# Mutating a minibinder against a PbsX family regulator

The target was a PbsX family transcriptional regulator from Escherichia.

Target sequence: MNNISNEHFWLLIELSGIRSDKIIMSLREHLVDGFTKREVCERNDVSLSYFSISLKKISHIHNVCALLSEYYNNSF

Starting minibinder: SEEEVERFLKLALRLGGSARRAVRKYKLFFKGELRLEARKRGVSSEEAEREVKEEAEKLIKLLEEGKISKKEALNRLYDAYKRALEIIKSQ

The two are predicted to dock like this:
Amino acid sequence: MNNISNEHFWLLIELSGIRSDKIIMSLREHLVDGFTKREVCERNDVSLSYFSISLKKISHIHNVCALLSEYYNNSF
Amino acid sequence: SEEEVERFLKLALRLGGSARRAVRKYKLFFKGELRLEARKRGVSSEEAEREVKEEAEKLIKLLEEGKISKKEALNRLYDAYKRALEIIKSQ
């Protein structure tokens, strides 16, 4: 998943149910701001494994939304 | 950028949901923006982040008391962000 916009990121977060401020900030800094996984985990005091699980959740939601887009193409 | 912030404000109003959750979400959004700007300038974002955090806490209280609207709360939080940004720029 390439660097995405803030707006795109926050829509994915809305769907994810992720509530931890530390994880949300880490994900934003990696996906939107382009910092490495190590940088964001150290900066926000989050384990790399917990970050990886959360990143996989966001990536899964992203993929599902891409598939869902076929049902909304003419409405949006 | 200011355009990104405005688009994000419009999105928060369109999605619905509780005003309290929106304020918490925007607090985190602005924290990210402040940390990015401070990193570009080689300065600390800590004082600037405090400005937004304190305003968010005040706004959540006012929302719980029914004294302000969601739109008013988000606008005031954005004003706090603008003040916080000036703190970074003055360093």
């Amino acid at each position: 998943m390439n660097n995405i916009s803030n707006e795109h990121f926050w829509l994915l977060i809305e769907l994810s149910g992720i509530r931890s401020d530390k994880i949300i900030m880490s994900l934003r800094e990696h996906l939107v701001d382009g910092f490495t996984k190590r940088e964001v985990c150290e900066r926000n005091d989050v384990s790399l494994s917990y970050f990886s699980i959360s990143l996989k959740k966001i990536s899964h939601i992203h993929n599902v939304c891409a598939l869902l887009s076929e049902y909304y193409n003419n409405s949006f | 950028s200011e355009e990104e912030v405005e688009r994000f404000l419009k999105l928060a109003l369109r999605l619905g949901g509780s005003a309290r959750r929106a304020v918490r979400k925007y607090k985190l959004f602005f924290k990210g923006e402040l940390r990015l700007e401070a990193r570009k300038r080689g300065v600390s974002s800590e004082e600037a982040e405090r400005e937004v955090k304190e305003e968010a806490e005040k706004l959540i209280k006012l929302l719980e008391e029914g004294k302000i609207s969601k739109k008013e709360a988000l606008n005031r939080l954005y004003d706090a962000y603008k003040r916080a940004l000036e703190i970074i720029k003055s360093q």

All structures and binding outcomes here were computed predictions, and none was checked by experiment.

## R35M

Binder Arg35 formed a salt bridge with target Glu29, hydrogen-bonded to Asn44 and lay against Arg43. In a word, the prediction for R35M was worse. Methionine only grazed the target, apparently giving up polar contacts without adding packing.

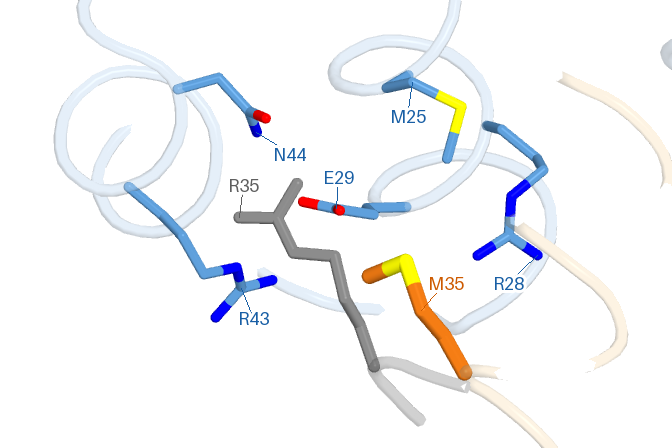
R35M, with the old side chain gray, the new one orange, and target residues including Glu29, Arg43 and Asn44 blue. Only one of the repeated predictions is pictured each time, with dashes for its possible hydrogen bonds; the text counts only contacts that most of the models share.

## L15D/G32Y

Binder Leu15, in a loop, brushed target Leu11, while Gly32, in helix 2, brushed target Met25 and Arg28. With L15D/G32Y swapped in, predicted binding ended up far weaker. No reliable pose emerged, perhaps because tyrosine needed too much room.

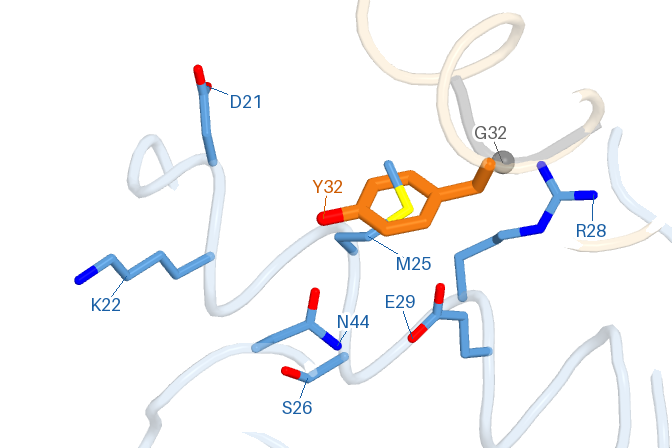
G32Y laid onto the earlier design's pose, near target Met25, Arg28 and Glu29.

## K25I

Binder Lys25 lay against target Trp10 and paired with Glu14. Compared with the working design, K25I ranked higher for predicted binding and was carried forward. Isoleucine lost the salt bridge but still met Trp10, whose ring probably favored a hydrophobic neighbor. Binder Arg24 also gained a hydrogen bond to the backbone of target Arg19.

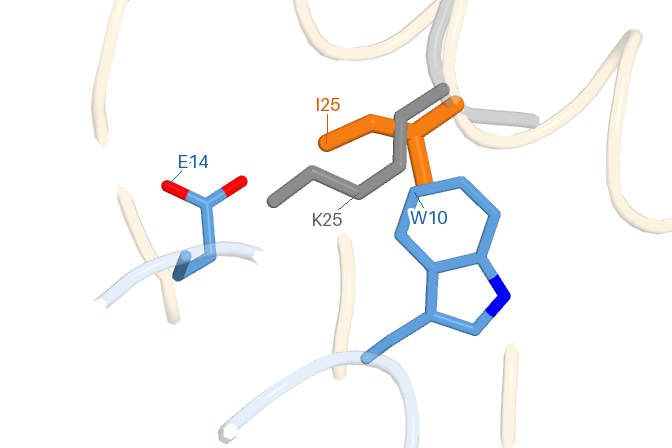
K25I beside target Trp10 and Glu14.

## E4D/F8Y/F29Y/K31L

Binder Glu4 had no steady partner, Phe8 touched target Glu7 and Trp10, Phe29 met target Asn6 and Arg28, and Lys31 rested on target Met25. For modelled binding, the set was detrimental. Both tyrosines reached target Trp10, but packing against Glu7, Met25 and Phe35 diminished. No single mutation could be blamed.

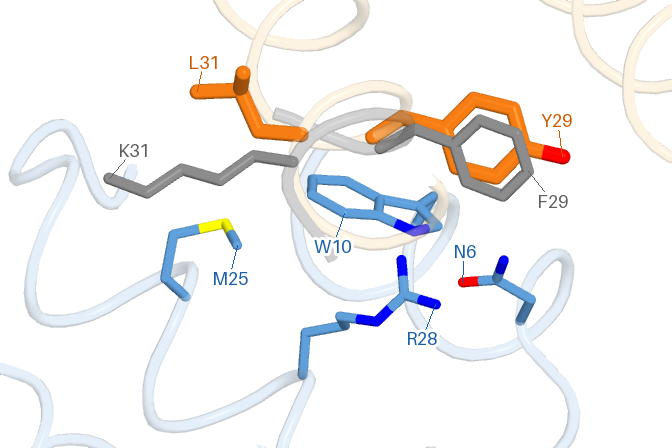
F29Y and K31L with target Asn6, Trp10, Met25 and Arg28.

## R24H/Y26F/F29Y/R35F

Binder Arg24 paired with target Asp21 near Arg19, and binder Arg35 with target Glu29 near Arg43. Binder Phe29 met target Asn6 and Arg28, while Tyr26 had no steady partner. In predicted binding, this mutant was superior and became the working design.

His24 hydrogen-bonded to target Asp21, Tyr29 added target Trp10, and the new Phe35 settled against target Phe35 and Arg43. Removing two repulsions between arginines may have helped, though no mutation was isolated.

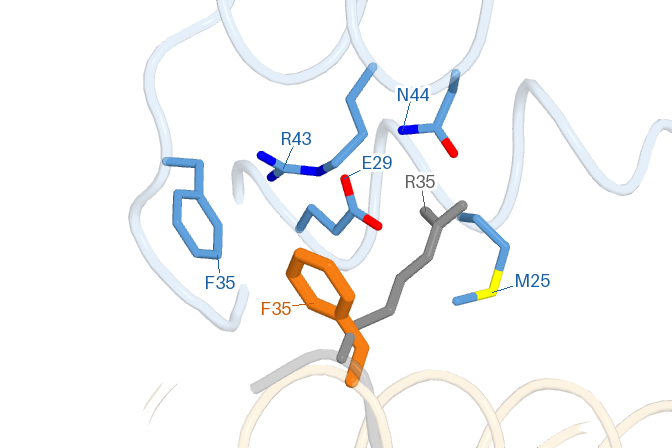
R35F among target Glu29, Phe35, Arg43 and Asn44.

## E33D

Binder Glu33 hydrogen-bonded to target Asn6 and paired with Arg28. E33D seemed to hurt predicted binding badly. Aspartate kept only the salt bridge, and packing against target Met25 and Phe35 loosened elsewhere. One methylene shorter, it probably could not span both partners.

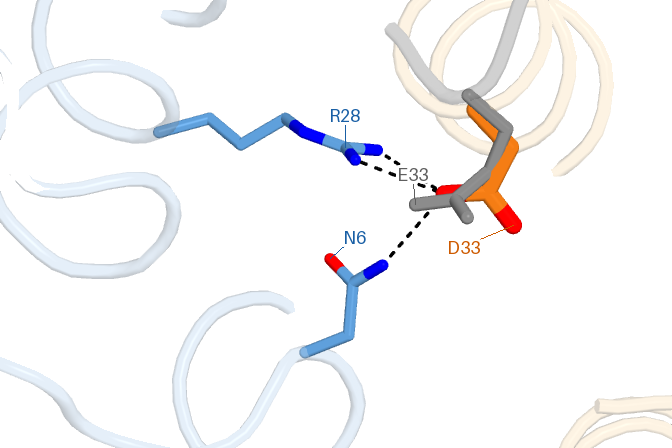
E33D with target Asn6 and Arg28.

## F8S/H24E

Binder Phe8 lay against target Trp10, and His24 bonded to target Asp21. In brief, the prediction was much worse. Ser8 merely grazed target Glu7, and Glu24 held no partner. New contacts elsewhere apparently could not offset lost packing on target Trp10 and an acid placed near Asp21.

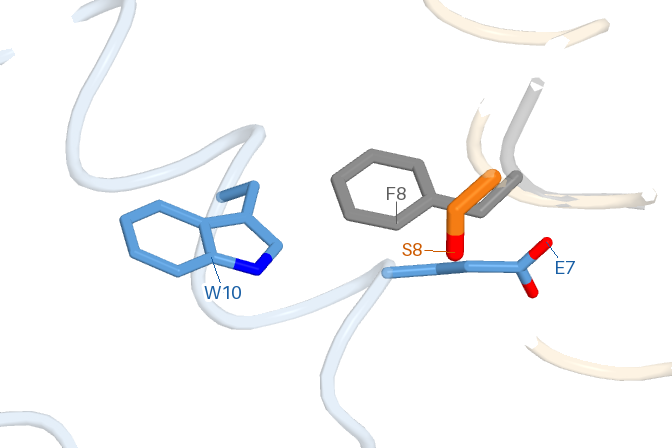
F8S beside target Glu7 and Trp10.

## Y29V

Binder Tyr29 touched target Asn6 and Trp10 and made a backbone hydrogen bond to Arg28. Swapping in valine left a far weaker predicted binder. Only the Asn6 contact survived, and binder Leu28 also left Trp10. A short, β-branched residue probably suited neither this space nor the helix.

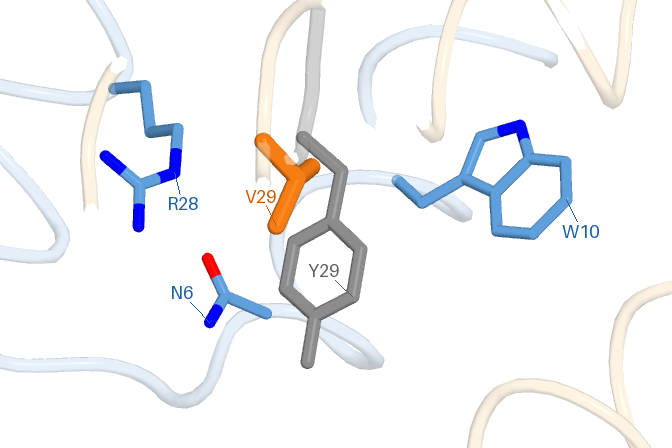
Y29V with target Asn6, Trp10 and Arg28.

## F30L/K31I

Binder Phe30 had no lasting contact, and Lys31 rested on target Met25. Against the working design, F30L/K31I ranked higher for computed binding and was kept. Leu30 stayed off the target and Ile31 only skimmed Met25. Binder Phe8 gained target Asn6 and binder Leu15 gained target Glu14, but other packing was lost, so the contacts did not clearly explain the gain.

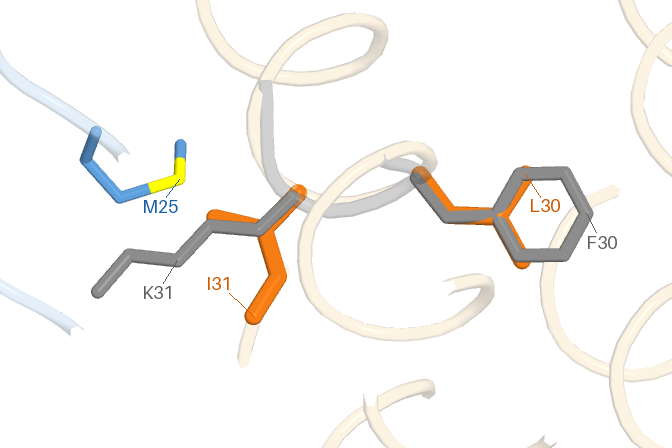
K31I and F30L, shown with target Met25.

## G32F

Binder Gly32 lay just within reach of target Met25 and Arg28. For predicted binding, G32F was severely detrimental. The ring reached target Arg28, Glu29, Asp33 and Phe35, yet binder Ile25, Glu33 and Phe35 each lost contact with a partner. Bulk here probably wedged the surfaces apart.

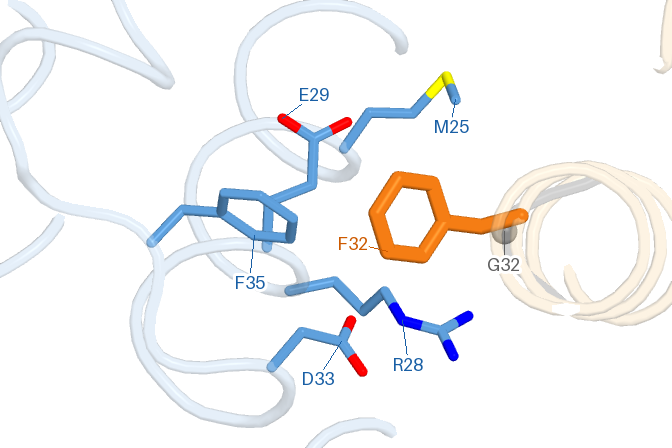
G32F among target Arg28, Glu29, Asp33 and Phe35.

## H24R/Y29F/I31K/L36A

Binder His24 met target Asp21, Tyr29 met target Asn6 and Arg28, Ile31 skimmed target Met25, and Leu36 covered target Asp33 and Phe35. In expected binding, this mutant was far inferior to the working design. It could not be placed reliably. The other mutations restored earlier residues, so suspicion fell on L36A, without proof.

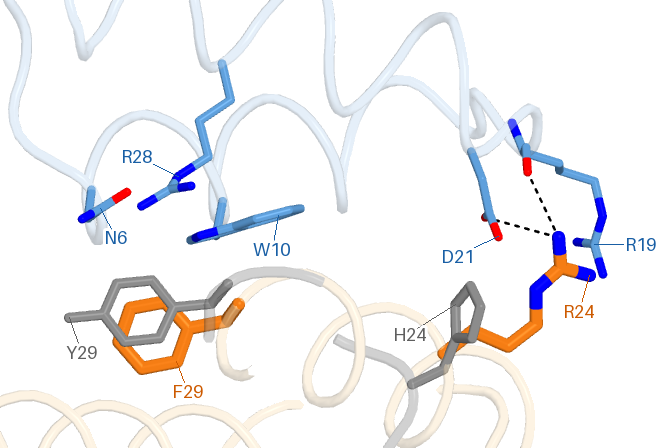
Y29F and H24R with target Asn6, Trp10, Arg19, Asp21 and Arg28.

## L11H

Binder Leu11, in helix 1, touched target Glu7. L11H seemed to make little difference to predicted binding, and leucine stayed. Histidine kept Glu7 and added target Leu11, while packing against target Glu14 fell away elsewhere, possibly an even trade.

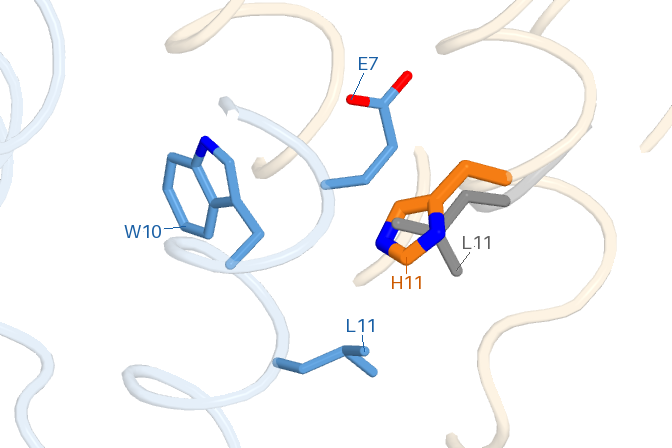
L11H near target Glu7, Trp10 and Leu11.

## I31E/L36R

Binder Ile31 grazed target Met25, and Leu36 lay across target Asp33 and Phe35. Put briefly, the prediction was far worse. Glu31 made no steady contact. Arg36 paired with target Asp33 but approached Arg28, so repulsion and lost hydrophobic packing may have outweighed the salt bridge.

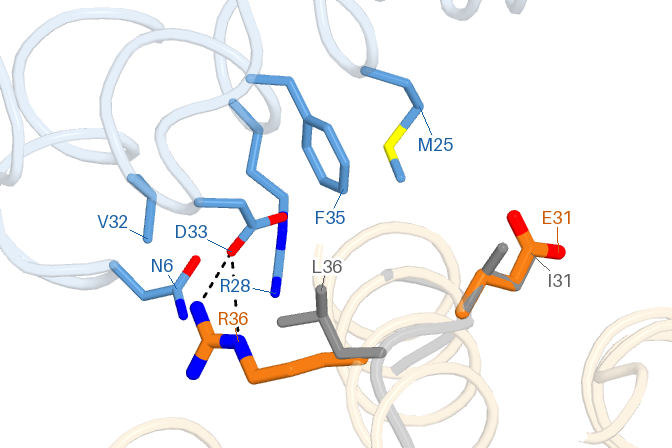
L36R and I31E with target Met25, Arg28, Asp33 and Phe35.

## Y29F/L36R

Binder Tyr29 engaged target Asn6 and Arg28, and Leu36 covered target Asp33 and Phe35. With both swapped, modelled binding ended up much weaker. Phe29 kept those partners and added target Trp10, while Arg36 again paired with target Asp33 near Arg28. The recurring arginine looked the likelier cause, though it was never tested alone.

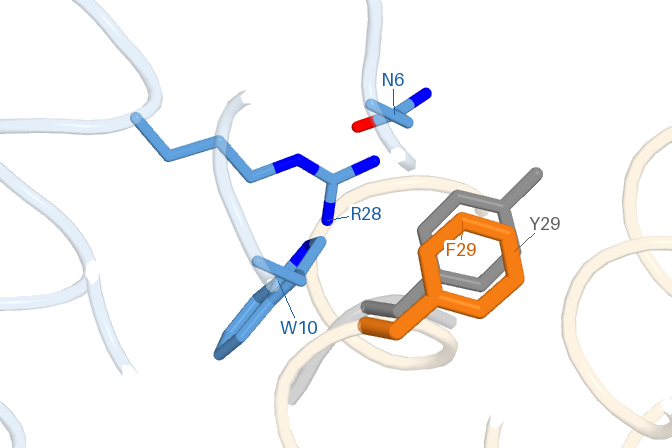
Y29F with target Asn6, Trp10 and Arg28.

## I25E/Y29F

Binder Ile25 lay against target Trp10 and Glu14, and Tyr29 met target Asn6 and Arg28. Beside the working design, this mutant ranked far lower for predicted binding. Both new residues touched Trp10, but Glu25 put its negative charge next to Glu14, a likely repulsion that neither lysine nor isoleucine had faced.

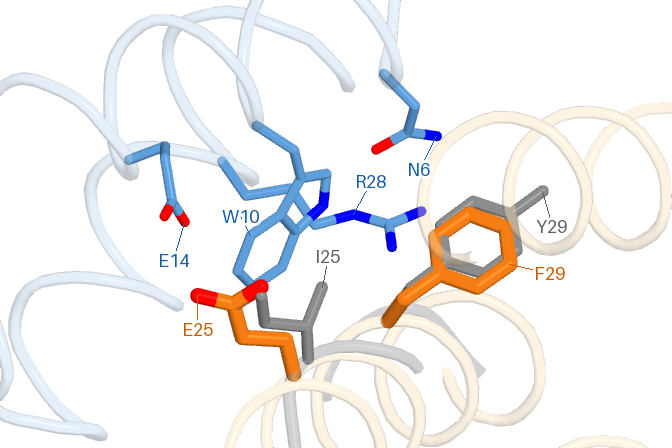
Y29F and I25E near target Asn6, Trp10, Glu14 and Arg28.

## R7S/Y29D

Binder Arg7 paired with target Glu7, and Tyr29 contacted target Asn6 and Arg28. For computed binding, the pair was detrimental. Ser7 lost its partner, while Asp29 hydrogen-bonded to target Asn6 and Trp10 and formed a salt bridge with Arg28. Binder Phe8 came off target Glu7 and Trp10, and the new polar contacts apparently did not repay these losses.

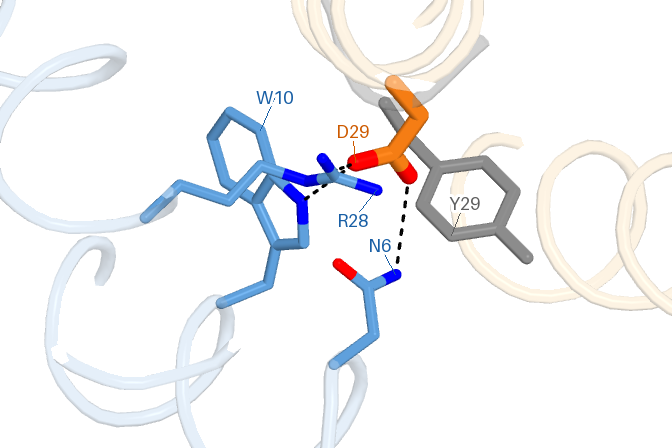
Y29D with target Asn6, Trp10 and Arg28.

## H24F/G32R/L36A/K71E

Binder His24 bonded to target Asp21, Gly32 skimmed target Met25 and Arg28, and Leu36 covered target Asp33 and Phe35. Binder Lys71, in helix 4, had no steady partner. In short, the prediction was much worse. No dependable pose emerged, though a lost hydrogen bond, crowding at binder position 32 and reduced packing at 36 were all plausible.

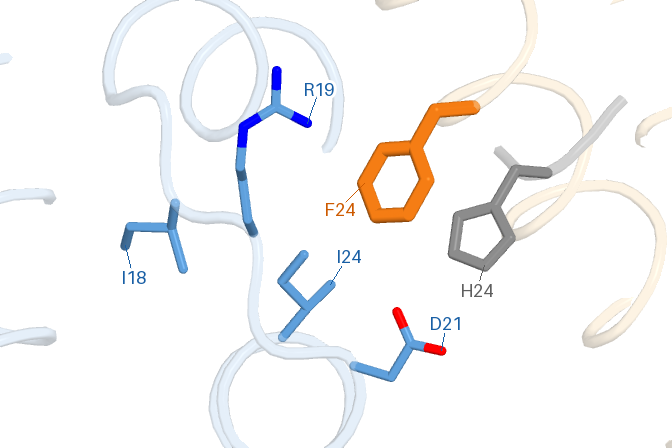
H24F near target Ile18, Arg19, Asp21 and Ile24.

## Y29F/F35I

Binder Tyr29 met target Asn6 and Arg28, and binder Phe35 rested against target Phe35 and Arg43. Swapping in Y29F/F35I gave a far weaker predicted binder. Phe29 preserved its contacts, whereas Ile35 only brushed target Glu29. Like methionine earlier, it missed target Arg43, which may explain the drop, although the missing tyrosine hydroxyl could have contributed.

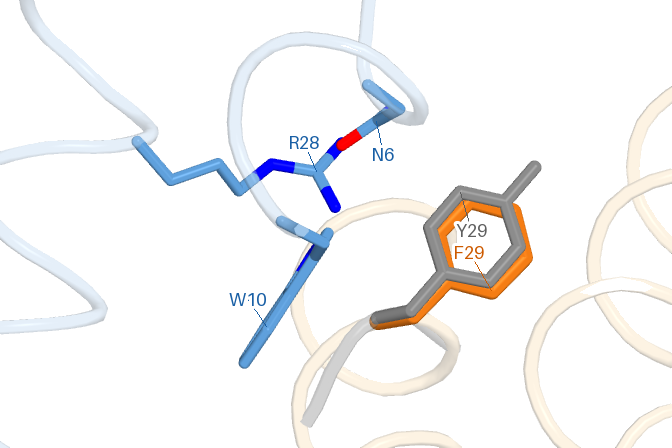
Y29F beside target Asn6, Trp10 and Arg28.

## R21D/L28V/E33Q/R39Y

Binder Arg21 paired with target Glu14, and Leu28 nestled among target Trp10, Asp21 and Met25. Binder Glu33 bridged target Asn6 and Arg28, and Arg39 touched target Phe35. In predicted binding, this mutant was far inferior to the working design. Without a trustworthy pose, I could only suspect the removal of salt bridges and the shortening of a central leucine.

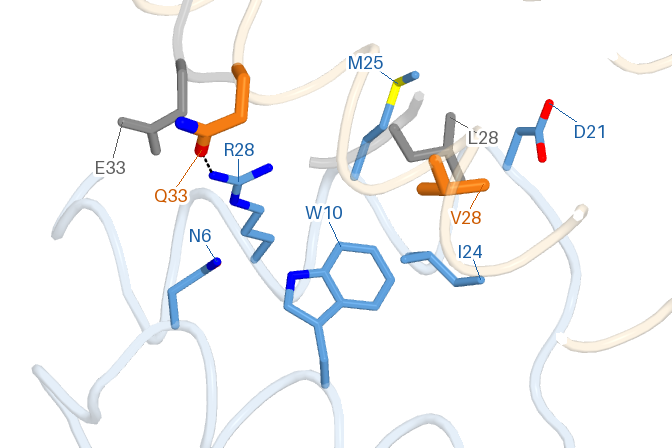
L28V and E33Q with target Asn6, Trp10, Asp21, Met25 and Arg28.

## K25I/R24H/Y26F/F29Y/R35F/F30L/K31I

The best design combined these mutations. It had a confidently modelled interface and was predicted to bind far better than the start.

Final sequence: SEEEVERFLKLALRLGGSARRAVHIFKLYLIGELFLEARKRGVSSEEAEREVKEEAEKLIKLLEEGKISKKEALNRLYDAYKRALEIIKSQ

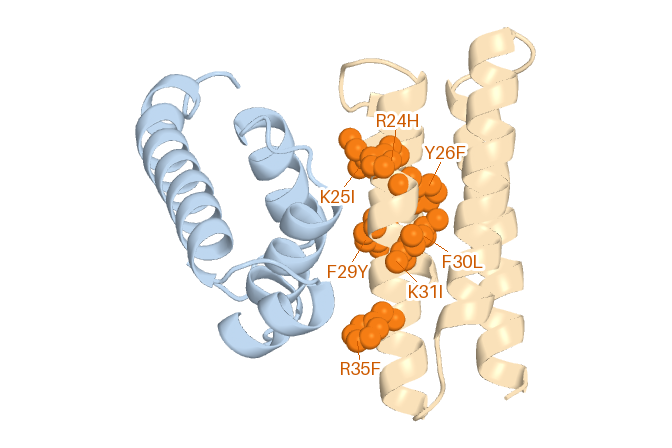
The final complex, with the target pale blue, the binder pale orange and side chains changed from the start as orange spheres.

The predictions favored an interface carried by binder helix 2, supported by Arg7 and Phe8 from helix 1. Target Trp10 was best served by hydrophobic side chains at binder positions 8, 25 and 28, with tyrosine nearby at 29. Around target Phe35, the preferred binder residues were an aromatic at 35 and leucine at 36. Binder Glu33 appeared to need its full length to span target Asn6 and Arg28, while binder Arg21 and His24 complemented target Glu14 and Asp21.

The predictions argued against bulk at binder Gly32, valine at 29 and a shorter acid at 33. Less directly, from combined mutations, they disfavored acids at 21, 24 or 25, which faced acidic target residues, and alanine or arginine at 36.